The target is Darcynin 2, a bacterial protein, and the sequence used here may cover just one domain: MNIIQIVLLEFYPSWLALPRERRRAYAQGLEEIIAKHPDVKVRFCDSEAFPGSNFTDFLICETENLKSYHFMWEEIRDSTPYTQGYFKIKDVIMGAENAFQSYEKENLNL

Its binding site combines a helical face with neighboring strands and loops. The binder is a nanobody, starting from: EVQLVESGGGLVQAGGSLRLFCAASGFTDRTPITSWLRQAPGKRREWVALIGSSDNLYYADSVKDRFTISRDNAKNTVSLQMNSLKPEDTAIYFCARMVKTSSGWFGTLDFYWGQGTQVTVSS

Predicted structure:
Amino acid sequence: MNIIQIVLLEFYPSWLALPRERRRAYAQGLEEIIAKHPDVKVRFCDSEAFPGSNFTDFLICETENLKSYHFMWEEIRDSTPYTQGYFKIKDVIMGAENAFQSYEKENLNL
Amino acid sequence: EVQLVESGGGLVQAGGSLRLFCAASGFTDRTPITSWLRQAPGKRREWVALIGSSDNLYYADSVKDRFTISRDNAKNTVSLQMNSLKPEDTAIYFCARMVKTSSGWFGTLDFYWGQGTQVTVSS
């Protein structure tokens, strides 16, 4: 069963104050962490150009293995850009894709 | 189309060595982050090693100091040198290559997988 996670992020002004090369190096390090967990598909979306949001960015993550998702985030939370406070998780929305259809197929034989 | 093909698997005695290869074709990406993973029978797939786009190297604790990942850009291959093999290293080994589908940092991070190569370490 595929689980979708929408992860709302806030990148603080201290992140934007970093030199662009530094931000790129930190982003590359985060990409390397994600690459250790290829069971988790990650899509990064910038929301800053859309006024009215109380977050700056969000991820769309999807996986059939929540342990991989959890370990990926444990490693991200241990990373320098997170521990230095350049961004934080604002909220997480999780859902199971097609869970109702799976119930109908498996339990009601539809 | 893009393709990854693993090779170099086989049967080896404990204490022996093998070298695995991950040959890439059809890729046009500029950030060739590649991981090796393995799956033993009845177990979940686990990460083994990674080579980043700046040639940074990372290893799982269970293989550190025994395995070495490297890249040959001329042959468009990533290899995994496995030394001091143990029966617990028996698994199907997969390579997975991360591709960014948009410009800039992050974007959409997709993975392409090979079909795997069997490594069997006998006691």

Numbering runs sequentially along each chain. The nanobody's CDR1 and CDR2 face helix residues Q28, E31, E32 and A35 of the target, while CDR3 reaches both that helix and the target strand at V42 to F44. All structures and binding changes here come from computation, not measurement. Each candidate is made from, and compared with, the current lead, initially the starting design.

The first candidate, G52V/W105M, is predicted to leave binding about the same. In CDR2, valine rests against target E32, which glycine only grazed. In CDR3, methionine keeps tryptophan's contacts with target W15 and A27 and adds R23. Binder S54 loses its hydrogen bond to target Q28, perhaps offsetting these gains. Neither substitution is kept.

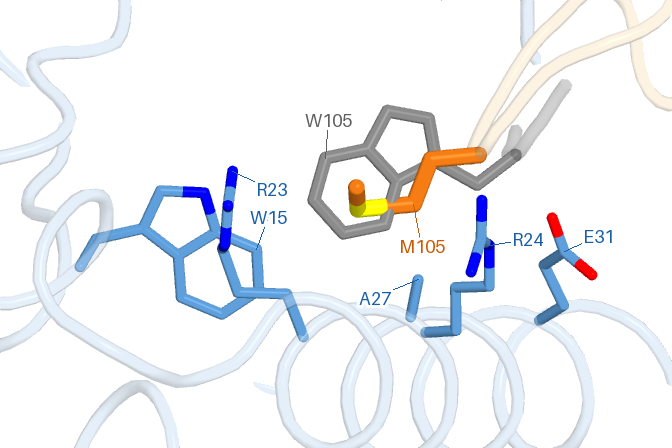
W105M near target W15, R23 and A27, with the old side chain gray, the new one orange and target residues blue. Throughout, dashed lines are the polar contacts of just the one model drawn; the discussion ignores those that don't recur across predictions.

L109Y, in CDR3, is predicted to boost binding greatly. Leucine touched target I34 and made a backbone hydrogen bond with V42. Tyrosine preserves both, lies against target E31 and V42, and hydrogen-bonds to E31. A ring with a polar tip seems well suited to this spot, where hydrophobic side chains border a carboxylate. This becomes the current lead.

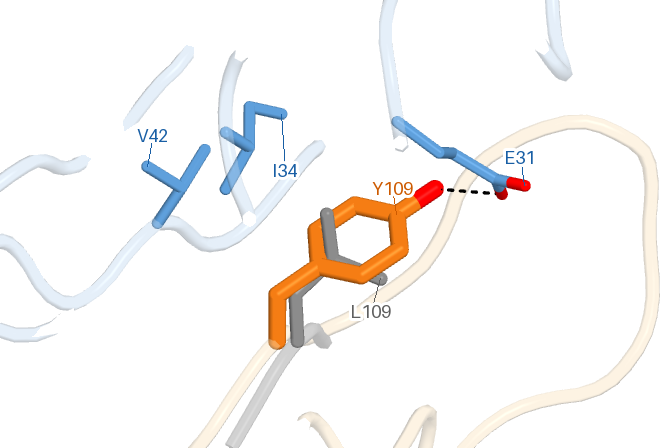
L109Y with target E31, I34 and V42.

The CDR3 pair S102G/W105D is computed to be favorable. In the current lead, tryptophan lies against target R20, R23 and R24. Aspartate answers that positive patch with a salt bridge to R23, and neighboring binder F106 gains contact with target F11 and W15. Binder position 102 makes no lasting contact either way, but glycine could help the loop bend, so the credit cannot be divided. Both substitutions carry forward.

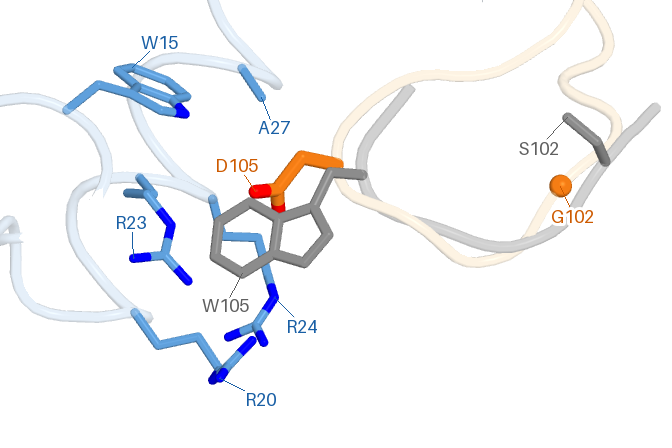
W105D and S102G with target R20, R23, R24 and A27.

D105P/T108V is predicted to diminish binding. Proline gives up the salt bridge to target R23 and only skims A27 and E31, while valine leans on target R43 just as threonine did. The missing charge is the likelier cause, though proline also constrains the backbone. The current lead stays.

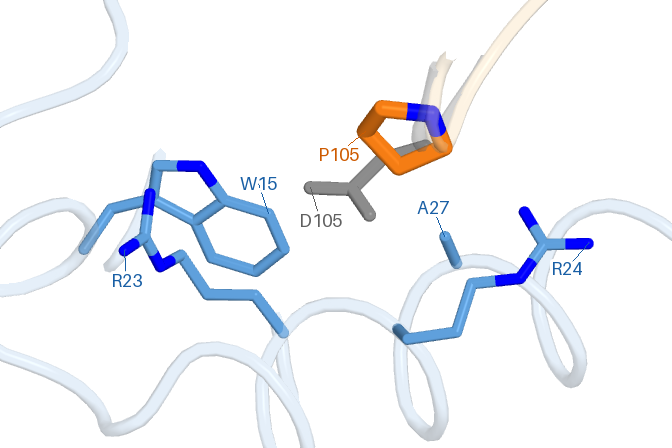
D105P beside target R23, R24 and A27.

With S53G/F106K, the computed effect is strongly unfavorable. Phenylalanine sat in a hydrophobic pocket formed by target F11, W15, A27, L30 and F44. Of these, lysine retains only F44, turning toward target D46 and a salt bridge with D57. The bridge to target R23 disappears, and glycine removes a CDR2 hydrogen bond to target Q28. The new charge pair probably cannot repay an emptied pocket.

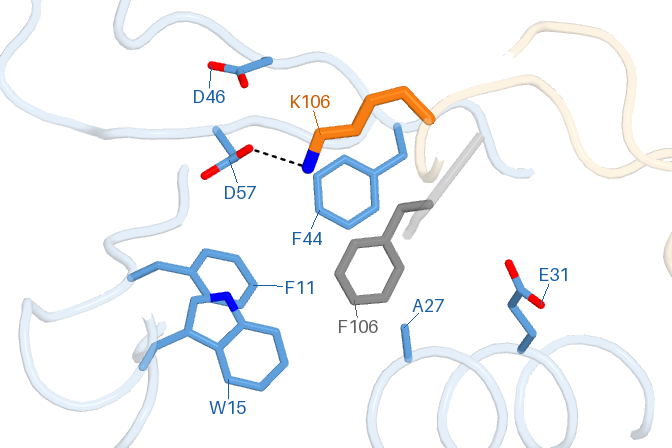
F106K with target F11, W15, F44, D46 and D57.

K100R, in CDR3, is predicted to diminish binding. Both side chains form a salt bridge with target E31, but arginine loses lysine's packing against it and brings its charge near target R24. The broader guanidinium group may fit less comfortably between the two.

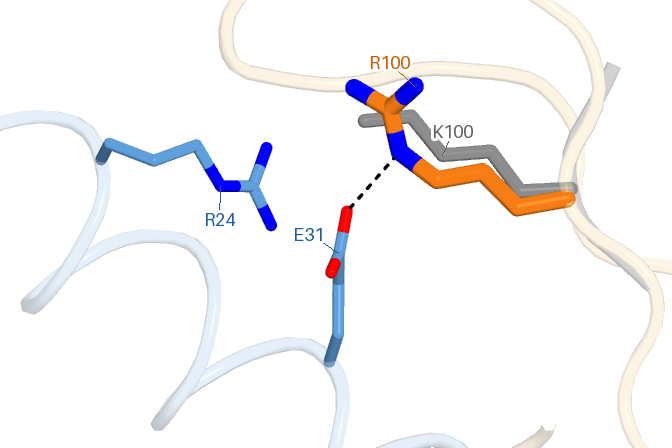
K100R with target R24 and E31.

G52K/F106W is computed to be highly unfavorable. Tryptophan reaches the same pocket residues as phenylalanine, and lysine adds a salt bridge to target E32. However, binder I33, L50 and S53 lose contacts with target E31, E32 and Q28, respectively. Either larger side chain might be nudging the nanobody off the helix.

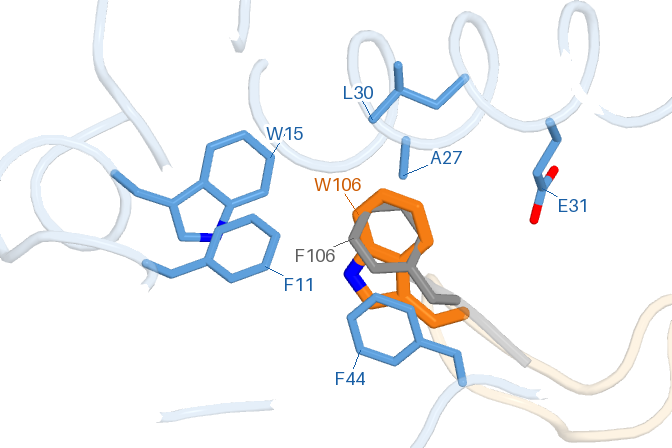
F106W among target F11, W15, A27, L30 and F44.

For F106L/D110Y, the prediction is diminished binding. Leucine still touches target A27 and F44 but misses F11, W15 and L30. Tyrosine gives up aspartate's salt bridge to target K41 and finds no stable partner, and CDR2's hydrogen bonds to target Q28 also go. An underfilled pocket and the lost charge may both contribute.

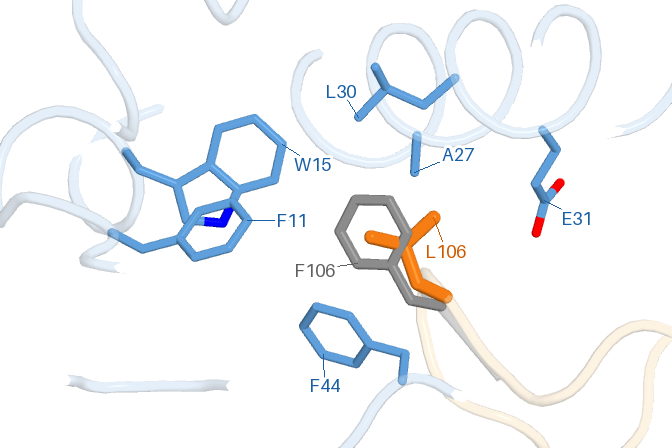
F106L among target F11, W15, A27, L30 and F44.

I33P/A96V is predicted to boost binding. In CDR1, isoleucine touched target E31, E32 and A35, whereas proline merely brushes A35. At the base of CDR3, valine takes over alanine's contact with target P38. Binder L50 and Y58 gain contact with target K36, while binder N56 loses its hydrogen bond to target E32. These contacts do not clearly explain the gain, though a stiffer CDR1 or a snugger fit at P38 might. The pair joins the current lead.

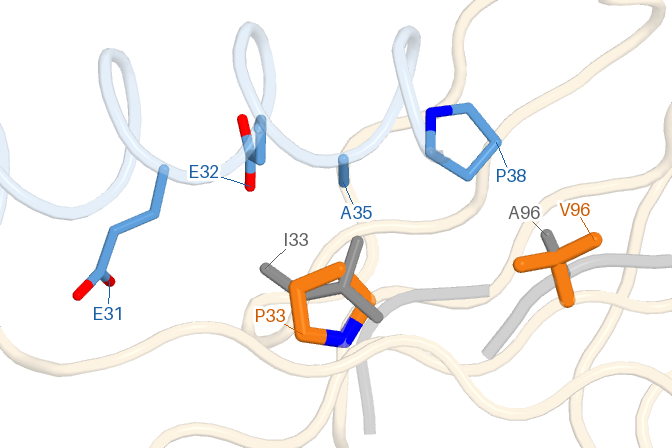
I33P and A96V with target E31, E32, A35 and P38.

N56R/M98R is predicted to diminish binding sharply. The arginines, in CDR2 and CDR3, form salt bridges with target E32 and E31, respectively. But methionine's packing against target E31, I34 and A35 is gone, and binder S54 and Y58 also lose helix contacts. Matching the helix's charge apparently does not make up for fitting its surface.

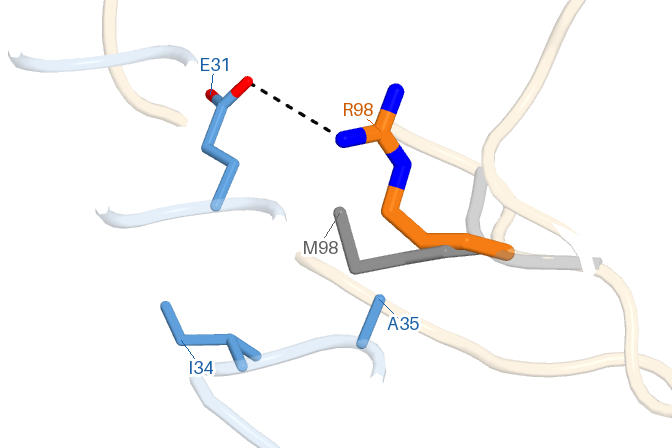
M98R against target E31, I34 and A35.

S54G is computed to be roughly neutral and is not kept. Serine's hydrogen bond to target Q28 gives way to a glancing contact, suggesting that this CDR2 bond contributes little on its own.

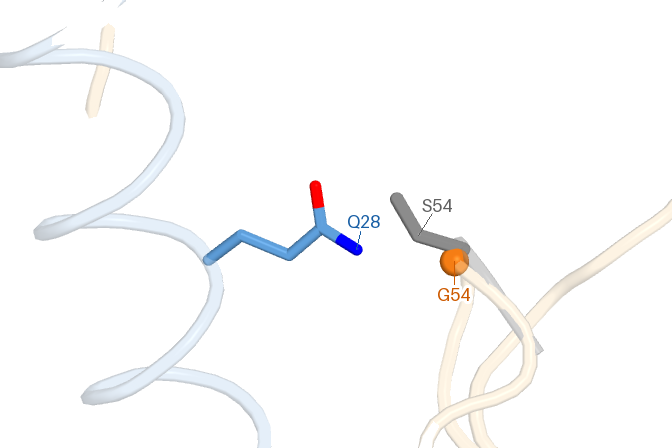
S54G next to target Q28.

The computed effect of F106I is strongly unfavorable. Isoleucine holds only F44 in the target pocket, and binder D105 loses its salt bridge to target R23. This substitution comes alone, so it shows that hydrophobicity is not enough here. A short, branched side chain probably cannot reach where the flat ring does.

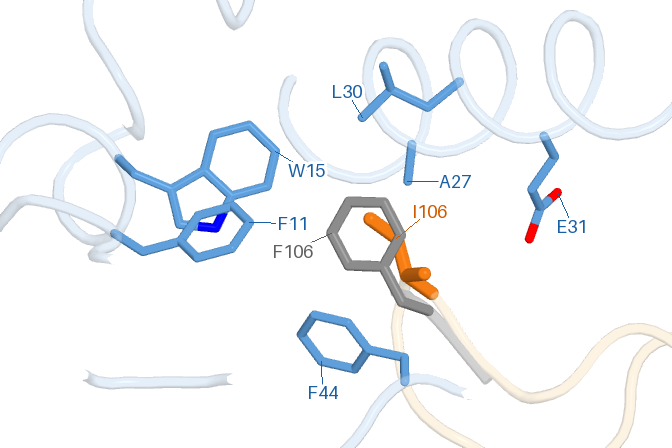
F106I with target F11, W15, A27, L30 and F44.

G107A is predicted to diminish binding. The backbone hydrogen bond with target F44 survives, but binder D105 loses its bridge to target R23 and binder M98 loses contact with target I34. The added methyl may shift CDR3 from a conformation that glycine adopts easily.

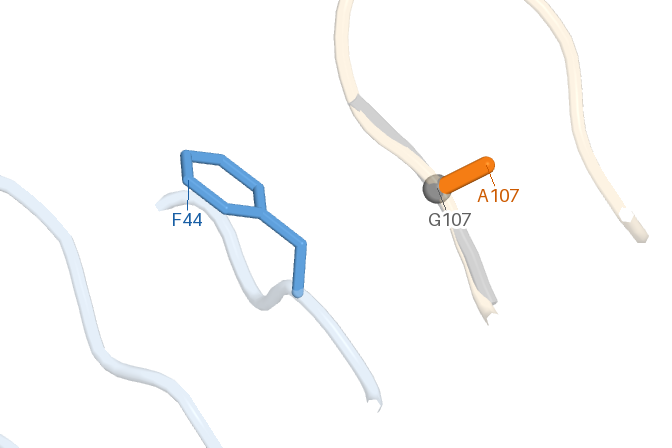
G107A beside target F44.

S35Y/G107P is computed to be very unfavorable. Serine, in CDR1, lightly touched target A35 and K36, and glycine paired with the backbone of target F44. The variant cannot be placed reliably, so its contacts are unknown. Proline lacks the amide hydrogen used in strand pairing, and tyrosine might crowd the helix, but both explanations are conjecture.

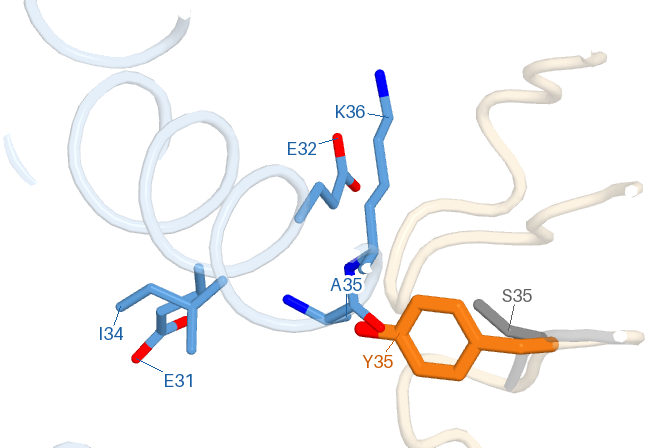
S35Y, laid onto the earlier design's pose, near target E32, A35 and K36.

F106Y/T108G is predicted to diminish binding greatly. Tyrosine leaves most of the pocket to lie along target F44, C45 and D46, hydrogen-bonding to D46 and D57. Glycine loses threonine's packing against target R43, and the bridge to target R23 breaks. The hydroxyl may draw the ring toward polar partners, though a looser loop could share the blame.

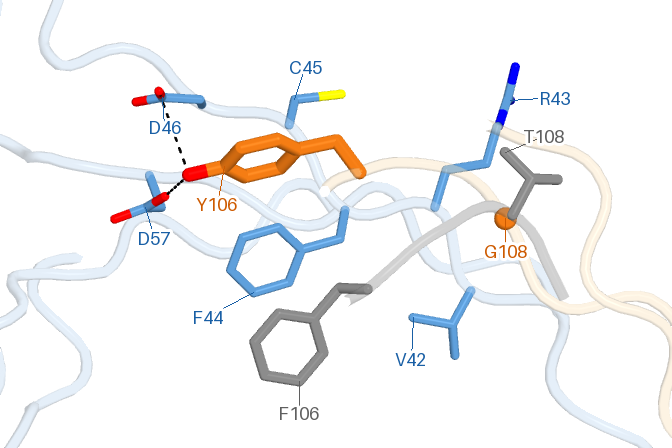
F106Y and T108G, with the old binder laid onto the new pose, near target R43, F44, D46 and D57.

For T31S/M98K, the computed outcome is strongly unfavorable. Threonine, in CDR1, had no consistent contact, whereas methionine covered target E31, I34 and A35. No dependable model of the new complex emerges, but as with M98R, a charge over that partly nonpolar patch is a plausible culprit.

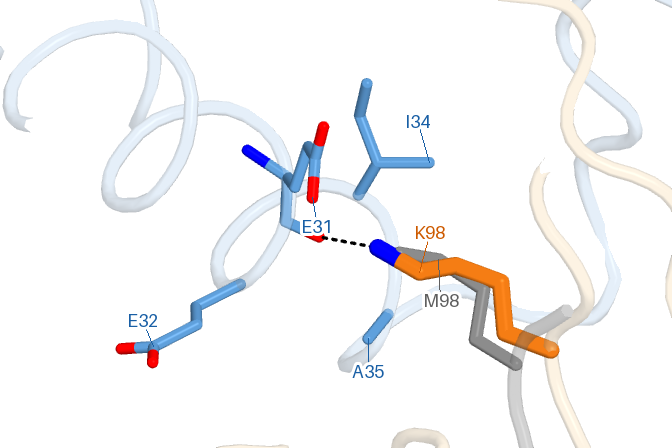
M98K with target E31, E32, I34 and A35.

S53T/Y109F is predicted to diminish binding substantially. Threonine, like serine, hardly reaches target Q28 and E32. Phenylalanine keeps tyrosine's packing and backbone bond but cannot hydrogen-bond to target E31, and contacts with target R23 and W15 are lost elsewhere. The missing hydroxyl is the likely cause, although this pair does not isolate it.

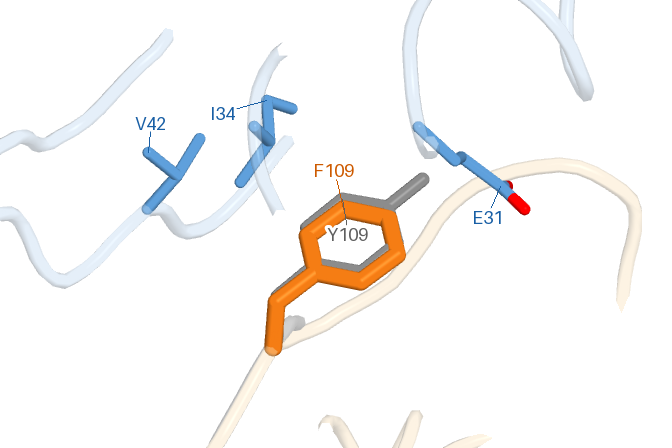
Y109F with target E31, I34 and V42.

The best design overall carries I33P/A96V/S102G/W105D/L109Y and is predicted to bind far better than the start: EVQLVESGGGLVQAGGSLRLFCAASGFTDRTPPTSWLRQAPGKRREWVALIGSSDNLYYADSVKDRFTISRDNAKNTVSLQMNSLKPEDTAIYFCVRMVKTGSGDFGTYDFYWGQGTQVTVSS

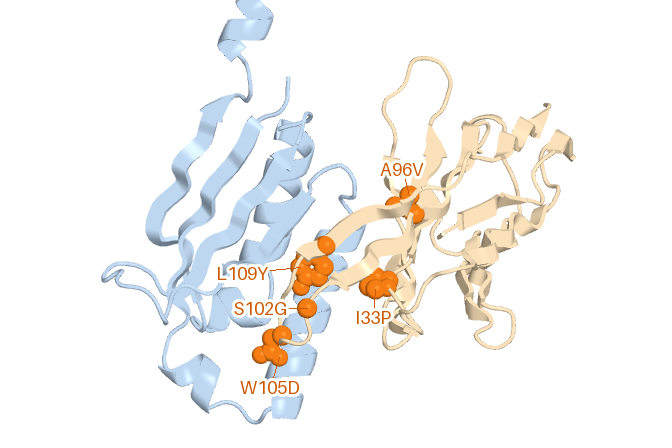
The final complex, with the target pale blue, the binder pale orange and the side chains that differ from the start as orange spheres.

Against this target, the predictions favor a CDR3 that fills the hydrophobic pocket while pairing with the adjacent strand. On the binder, that means phenylalanine at 106, glycine at 107, and tyrosine at 109 to bond with target E31. Around them, the preferred residues are aspartate at 105 facing target R23, lysine rather than arginine at 100, and uncharged methionine at 98 over target I34 and A35. Binder P33 and V96 are favored as a pair, while the hydrogen bond from binder S54 looks dispensable.

The predictions argue against aliphatic, larger or more polar replacements at binder position 106, a side chain at 107, and positive charge at 98, although much of that evidence comes from paired substitutions. New salt bridges look like a poor trade when they cost the close fit in the pocket or along the helix.